Scientist: The target is a BLUF domain-containing protein from Marinilabiliales, and the stretch used here may be one domain of it. BLUF domains are known as flavin-binding blue-light sensors. The binder is a 65-residue minibinder.
Target sequence: MSKLIHIVYISISHRDLSEKELSDFLREIRAKNKKLNITGLLLYKDGSFIQVIEGEEETLQTLFKQVKNDSRHTNIIELLTEPITERSFPDWSMGFRVVETKDLEKIRGFSALMNEEHDSEVLPGIADQVLMLLNSFRHYT
Starting binder, the first reference: MKEREKEFIKEVFEIKKKLRKKGKSSKILTIADFFIVLYLMAPNEEMKKRIEKALEKLVKQFEKQ

Folding the sequences together gives this model.
Amino acid sequence: MSKLIHIVYISISHRDLSEKELSDFLREIRAKNKKLNITGLLLYKDGSFIQVIEGEEETLQTLFKQVKNDSRHTNIIELLTEPITERSFPDWSMGFRVVETKDLEKIRGFSALMNEEHDSEVLPGIADQVLMLLNSFRHYT
Amino acid sequence: MKEREKEFIKEVFEIKKKLRKKGKSSKILTIADFFIVLYLMAPNEEMKKRIEKALEKLVKQFEKQ
């Protein structure tokens, strides 16, 4: 009996991908996910990523085996594999988010919040900047 | 911003402090930052709870190292 599941996993790469390499990677993922009725979200920065993928259990398990064998997906760590009752990202073949150092600088206070005693005072501004960053992602889906 | 979202962000920052004191790499700290984005993008409370669980799994994974 087919179940809807999600898999949440991370990858930590030895090197950062170029813009072209990342673009080609995302194009490939989106095309494959659309054909397999997989939805989800990818966040990427400096060679590291986290992915949430959602789909039918047998399809996702087969795909995840391929992901583990892909040389572009080094140091894979699976965090969750669980049944779900509904998709969190149903309209997204793969929502895409690139978080670069410059984007974190625009989100004032990430580093300062970690290193300063008055970190809580910056949180409202950070949330607004994160939401603006999320809206900029629509171009890639 | 909702009070629960602020509390989660503070929790991630505290986790990052602990990982940094243990000498963990900047790449793991970056992954922790991604949990903030995921949490804010989550469309419902069920997904937010799963993100919290995933963060706990991340922390446990790197406490064993």
What does the site look like?

Colleague: Its centre is a greasy sheet surface, with Ile10, Ile12, Leu43, Ile50, Val52, Leu79 and Leu80 of the target on its strands. Charged residues sit around it: Asp16 and Asp46 in loops, Glu82 on a strand. Target helices add Leu104, Ile107, Arg108 and Leu134. The binder has three helices, and the second and third supply most of the contacts. In helix 2, Phe34, Phe35 and Met41 pack on nonpolar target residues; in helix 3, Arg50 and Lys53 form salt bridges with target Glu82. The structures and the outcomes we discuss are all computed, and nothing here is a laboratory measurement.

Scientist: Start with Lys27 to Val, in binder helix 2. How does that mutant compare with the reference?

Colleague: The edit is predicted to be severely harmful. In the reference, Lys27 packs on target Ile12, and its side chain hydrogen-bonds to the backbone of Asp46. The mutant has no reliably predicted pose, so Val27 has no contacts to read. A likely reason is that valine brings no polar group to a spot beside a polar loop. The reference stays.

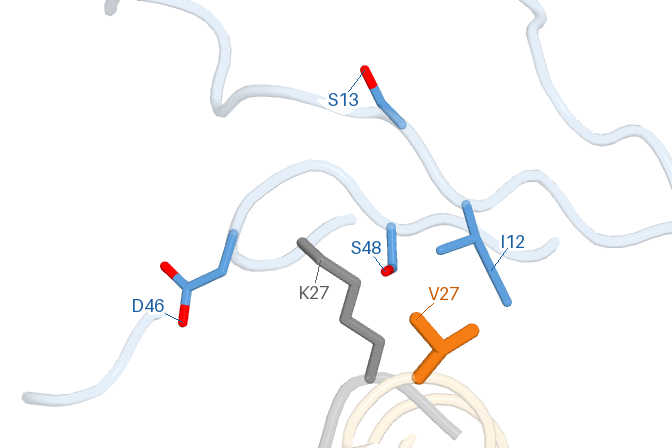
Lys27 to Val, with the old side chain in gray, the new one in orange and target residues Ile12, Ser13, Asp46 and Ser48 in blue, the mutant laid onto the earlier pose. The close-ups each come from a single predicted structure, whose polar contacts are dashed; the description keeps to bonds found in a majority of the models.

Scientist: Next is Met47 to Glu, in helix 3.

Colleague: Predicted affinity decreases drastically. Met47 packs on target Val52 and Ser88, while the model cannot place the Glu47 mutant with confidence. Presumably a negative charge is a poor replacement for a greasy side chain against Val52. The reference is unchanged.

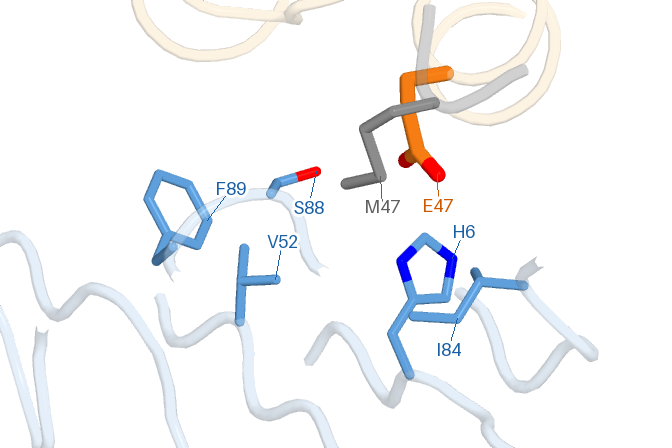
Met47 to Glu, shown with target residues His6, Val52, Ile84, Ser88 and Phe89.

Scientist: And Arg20 to Leu, in helix 1?

Colleague: That edit is predicted to impair binding, though less severely than the two before it. Neither Arg20 nor Leu20 holds a steady target contact, so the site itself explains little. Elsewhere, Phe13 gains target Arg108, Val37 gains Val99 and Leu40 gains Leu134. Against that, Lys27 loses its hydrogen bond to Asp46, Ile28 loses Ile12 and Leu38 loses Ile50. Those losses may matter, but the contacts don't settle it. The reference stays.

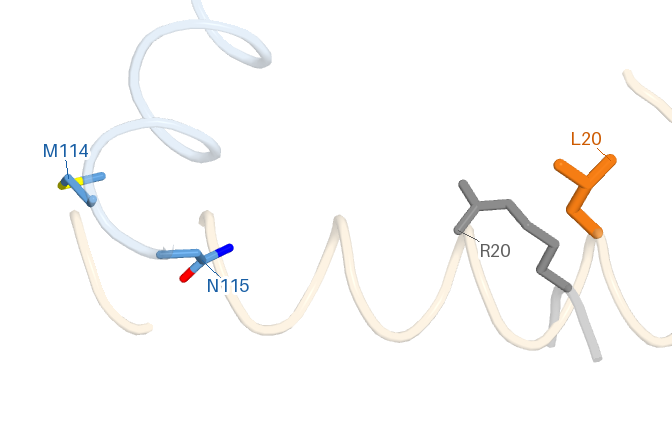
Arg20 to Leu, shown with target residues Met114 and Asn115.

Scientist: Now a double mutant: Phe13 to Asp in helix 1 and Thr30 to Ile in helix 2.

Colleague: The modelled interaction gets stronger, so both edits carry forward. Phe13 packs on target Phe110 and Met114; Asp13 instead makes a salt bridge with Arg108. Thr30 packs on Lys45, and Ile30 packs on both Lys45 and Asp46. Met1 also gains Ser111, Val37 gains Val99 and Leu40 gains Ile107. The opposite charges of Asp13 and Arg108 plausibly help, but the edits come together, so neither can be given the credit.

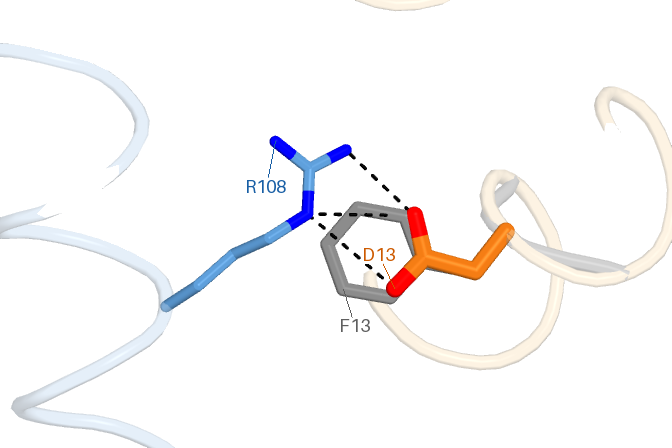
Phe13 to Asp, shown with target residue Arg108, the old binder laid onto the new pose.

Scientist: With Asp13 and Ile30 in the reference, what about Phe34 to Asp together with Val37 to Ile, both in helix 2?

Colleague: The pair is predicted to diminish binding greatly. Phe34 is surrounded by target Leu43, Tyr44, Lys45, Ser48, Phe49, Ile50 and Val99, and Val37 packs on Leu43, Val99 and Leu134. The double mutant has no dependable pose. Putting a charge in Phe34's largely greasy surroundings is the likelier problem, though this pair can't separate it from the edit at 37. The reference holds.

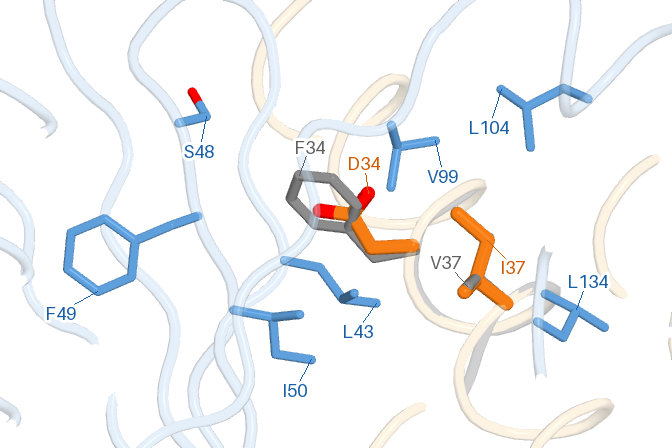
Phe34 to Asp and Val37 to Ile, shown with target residues Leu43, Ser48, Phe49, Ile50, Val99, Leu104 and Leu134, the mutant laid onto the earlier pose.

Scientist: Then take position 37 alone: Val37 to Leu.

Colleague: Predicted affinity decreases steeply. Val37 touches target Leu43, Val99 and Leu134, and the Leu37 mutant yields no trustworthy pose. Leucine is just as greasy but larger, so limited room is a reasonable guess. The reference keeps Val37.

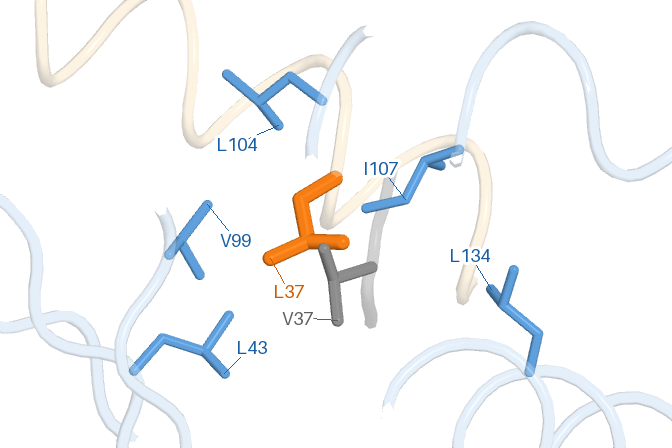
Val37 to Leu, shown with target residues Leu43, Val99, Leu104, Ile107 and Leu134.

Scientist: Another pair in helix 2: Lys27 to His and Asp33 to Val.

Colleague: Together they are predicted to be very harmful. In the current reference, Lys27 packs on target Ile12, Ser13 and His14, and its side chain hydrogen-bonds to the backbone of Ser13. Asp33 packs on Leu104 and pairs with Arg108 in a salt bridge. The mutant's pose is too uncertain to show what replaces these contacts. Valine cannot keep the charge pairing with Arg108, which may contribute, but the two edits remain entangled. The reference stands.

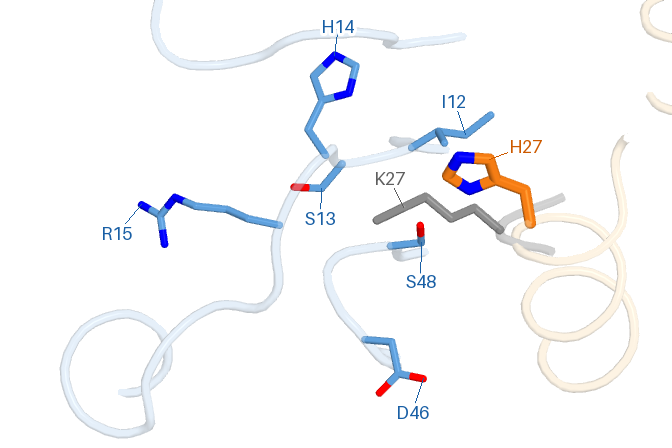
Lys27 to His, shown with target residues Ile12, Ser13, His14, Arg15, Asp46 and Ser48, the mutant laid onto the earlier pose.

Scientist: What of Asp13 to Ala in helix 1 with Ala54 to Met in helix 3?

Colleague: The modelled interaction gets far weaker. Asp13 forms the salt bridge with target Arg108, and Ala54 packs on Leu80; the double mutant has no confidently modelled pose. Alanine removes a charge and methionine adds bulk, so either could be to blame. The reference keeps Asp13 and Ala54.

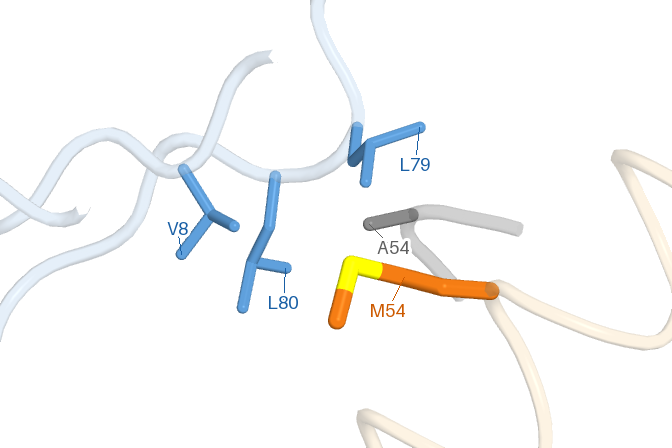
Ala54 to Met, shown with target residues Val8, Leu79 and Leu80.

Scientist: Leu58 to Phe, also in helix 3?

Colleague: This edit is predicted to improve binding, and Phe58 joins the reference. Leu58 packs on target Leu79 alone, whereas Phe58 reaches both Ile10 and Leu79. Lys27 also gains a salt bridge with target Asp16. The larger aromatic ring probably covers more of the greasy sheet.

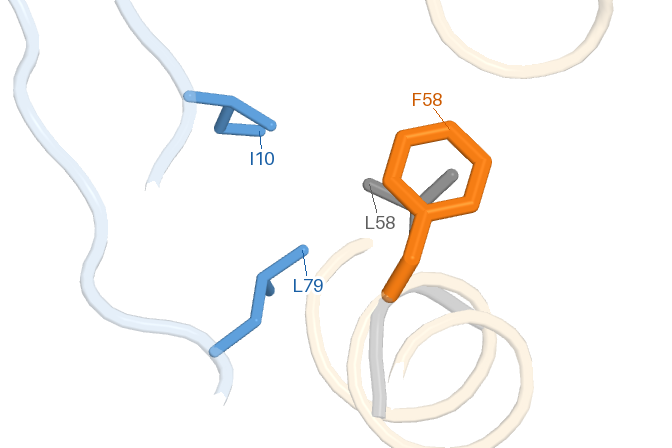
Leu58 to Phe, shown with target residues Ile10 and Leu79.

Scientist: Back to helix 2, with Ile30 to Leu.

Colleague: Predicted affinity decreases clearly. Ile30 packs on target Lys45, Asp46 and Ser48, while Leu30 keeps only Lys45. Lys6 gains Asn115 elsewhere. The two side chains are equally greasy, so the difference probably lies in shape. The reference keeps Ile30.

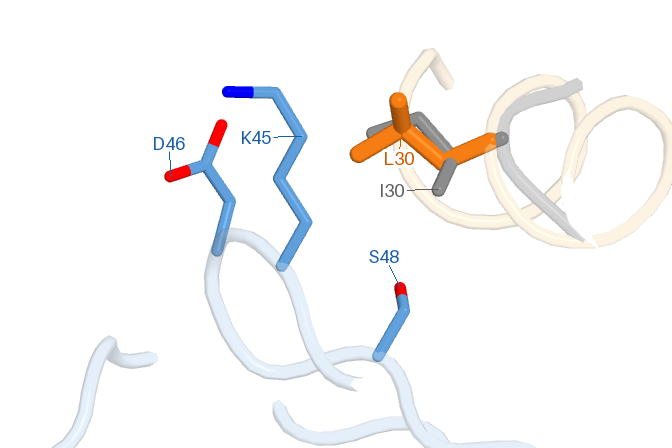
Ile30 to Leu, shown with target residues Lys45, Asp46 and Ser48.

Scientist: Ala54 to Arg, this time as a single edit?

Colleague: It is predicted to be profoundly harmful. Ala54 packs on target Leu79 and Leu80, and the Arg54 mutant has no convincing pose. A long, charged side chain seems ill suited to a small space over two leucines. Ala54 remains in the reference.

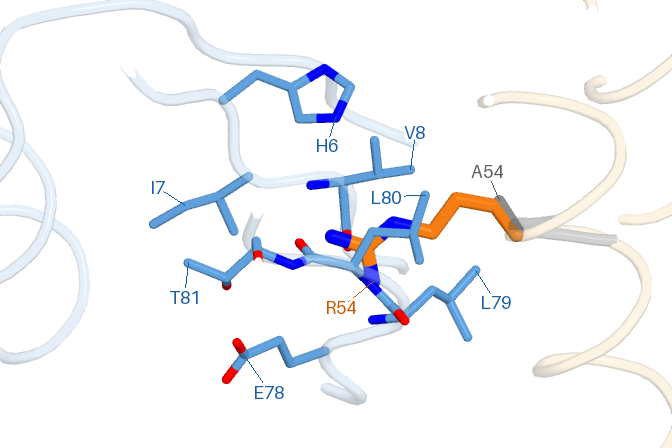
Ala54 to Arg, shown with target residues His6, Ile7, Val8, Glu78, Leu79, Leu80 and Thr81, the mutant laid onto the earlier pose.

Scientist: Phe35 to Asp, in helix 2?

Colleague: The edit is predicted to impair binding badly. Phe35 packs on target Ile50 and Leu79, and no credible pose emerges with Asp35. Swapping an aromatic ring for a charge against two greasy residues is the probable cause. The reference doesn't change.

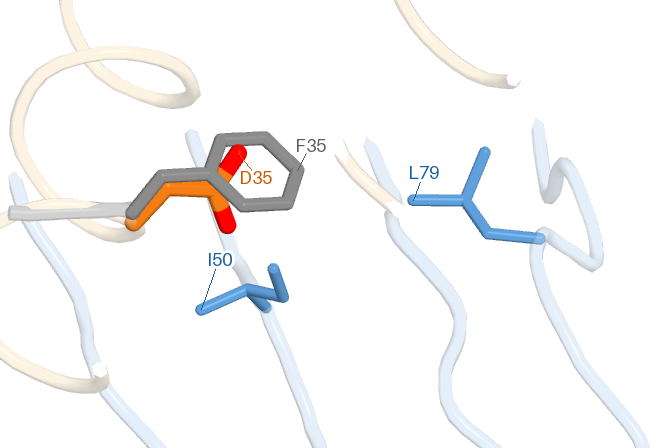
Phe35 to Asp, shown with target residues Ile50 and Leu79, the mutant laid onto the earlier pose.

Scientist: Its neighbour, then: Ile31 to Thr.

Colleague: The modelled interaction gets much weaker. Ile31 packs on target Ile10, Ile12 and Ser48; Thr31 holds on to Ile10 alone. Threonine is more polar, which probably suits this greasy patch less well. The reference keeps Ile31.

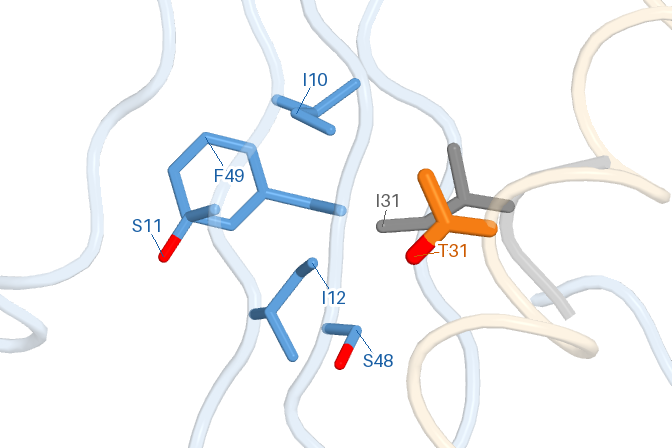
Ile31 to Thr, shown with target residues Ile10, Ser11, Ile12, Ser48 and Phe49.

Scientist: Phe62 to Ile, in helix 3?

Colleague: It is predicted to be helpful, and Ile62 enters the reference. The contacts don't explain why. Phe62 packs on target Ile10 and Ile77, whereas Ile62 only grazes Ile77. Elsewhere, Ile28 gains Ile12, but Lys53 no longer packs on Glu82.

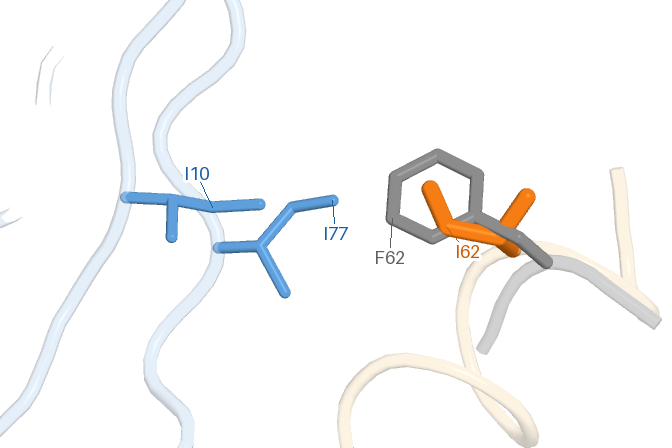
Phe62 to Ile, shown with target residues Ile10 and Ile77.

Scientist: Now Glu5 to Ser in helix 1 plus Glu46 to Asp in helix 3.

Colleague: The pair is predicted to be harmless, with no real gain or loss. Glu5 makes only faint contact with target Ile126 and Ala127, as does Glu46 with Thr85. Ser5 and Asp46 make no steady contact. So little is at stake in either place that a flat result is unsurprising. The reference stays as it is.

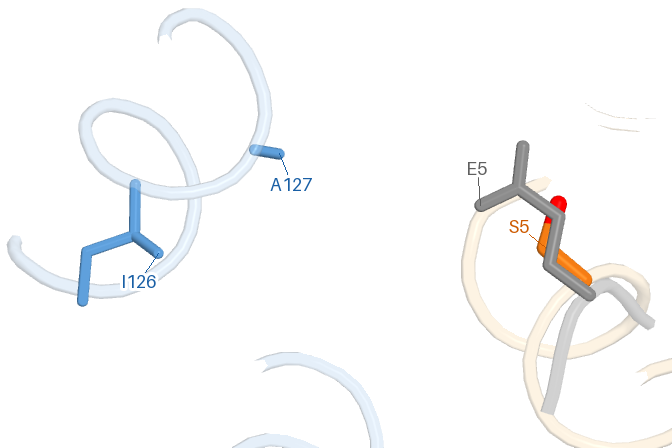
Glu5 to Ser, shown with target residues Ile126 and Ala127.

Scientist: Phe58 to Leu, now that Ile62 is present?

Colleague: Predicted affinity decreases plainly. Phe58 packs on target Ile10 and Leu79, and Leu58 keeps only Leu79. Lys27 loses its salt bridge with Asp16, and Phe35 loses Leu79. The smaller side chain likely covers less of the sheet. The reference retains Phe58.

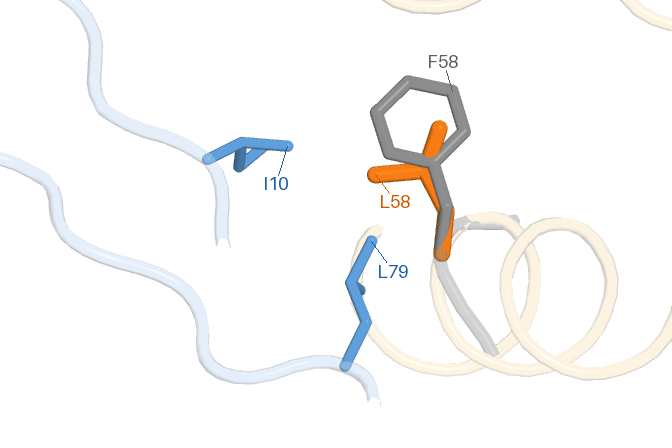
Phe58 to Leu, shown with target residues Ile10 and Leu79.

Scientist: Lys27 to Asp, which reverses the charge?

Colleague: Predicted affinity holds about level, which the contacts don't explain. Lys27 packs on target Ile12, pairs with Asp16 in a salt bridge, and hydrogen-bonds to the backbone of Asp46 through its side chain and to Ser48 through its own backbone. Asp27 only brushes Ile12, Ser13, Asp46 and Ser48, and Ile30 loses Ser48. With no gain, the reference keeps Lys27.

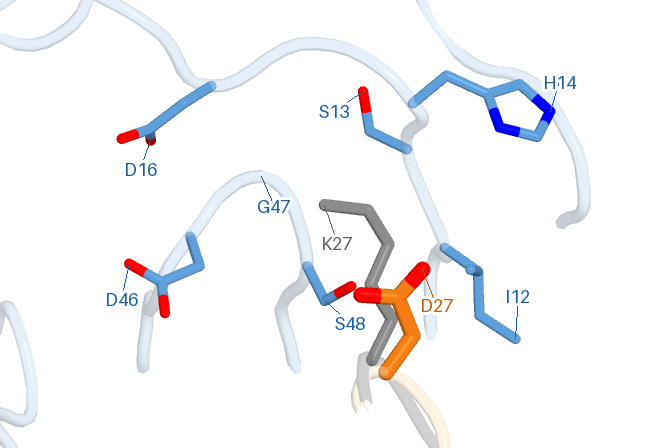
Lys27 to Asp, shown with target residues Ile12, Ser13, His14, Asp16, Asp46, Gly47 and Ser48.

Scientist: And Arg50 to His, in helix 3?

Colleague: Binding is predicted to stay essentially unchanged. Arg50 packs on target His6 and Glu82, forms a salt bridge with Glu82 and hydrogen-bonds to the backbone of Pro83. His50 hydrogen-bonds to His6 and packs on His6, Leu80 and Glu82. Glu46 gains Ile84 and Thr85, while Ala54 loses Leu80 and Lys57 loses Leu79. New polar contacts may offset the lost ones. The reference keeps Arg50.

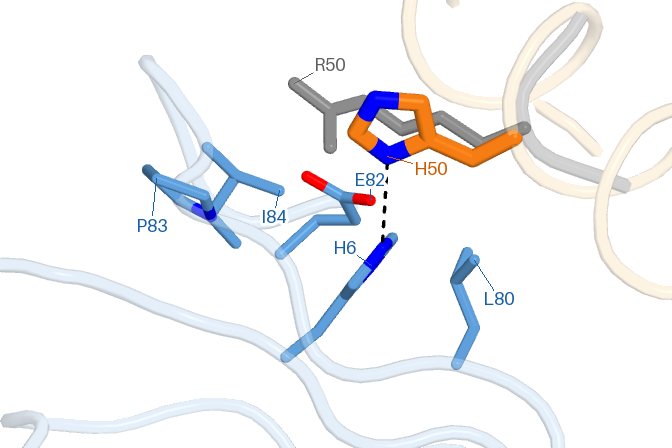
Arg50 to His, shown with target residues His6, Leu80, Glu82, Pro83 and Ile84.

Scientist: Which design is the overall best?

Colleague: It is the reference carrying Asp13, Ile30, Phe58 and Ile62, and its predicted affinity is far above the starting binder's.
Best design: MKEREKEFIKEVDEIKKKLRKKGKSSKILIIADFFIVLYLMAPNEEMKKRIEKALEKFVKQIEKQ

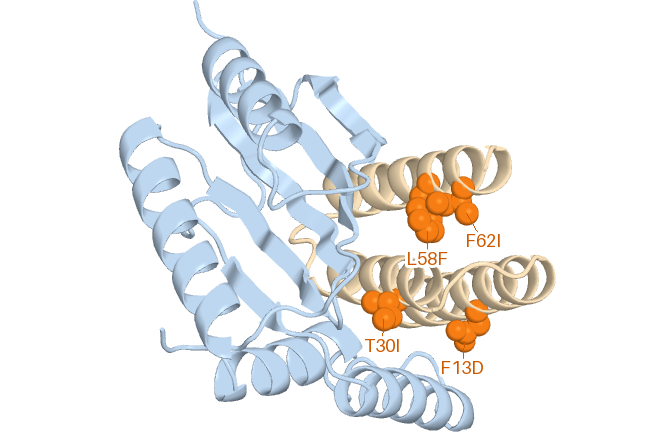
The whole final complex, with the target in pale blue, the binder in pale orange and the side chains that differ from the start as orange spheres.

Scientist: So what does this target want from a binder?

Colleague: The predictions favor a greasy core that fits closely against the sheet. Phe35 and Ile31 in helix 2 and Met47 in helix 3 should stay nonpolar, since each polar or charged replacement tried there is predicted to be very costly. Phe34 probably belongs with them, though its only test includes a second edit. Phe58 is favored over leucine in both comparisons, with contact to target Ile10 and Leu79.

Size and shape matter too. Position 37 favors valine over the larger leucine, position 30 favors isoleucine over leucine, and position 54 favors small alanine over arginine. Methionine at 54 also fares badly, but only alongside the loss of Asp13.

At the rim, acids facing target Arg108 look sensible. Asp13 and Asp33 both pair with it, though neither is tested alone. Arg50 suits target Glu82, yet histidine does about as well. Position 27 seems to want a polar side chain: valine is predicted to be very harmful and aspartate harmless, though against different references, and histidine is tested only with the Asp33 edit.

Two preferences remain unexplained, arginine over leucine at 20 and isoleucine over phenylalanine at 62. What to avoid is clearer: charge over the greasy sheet, and extra bulk where the fit looks tight.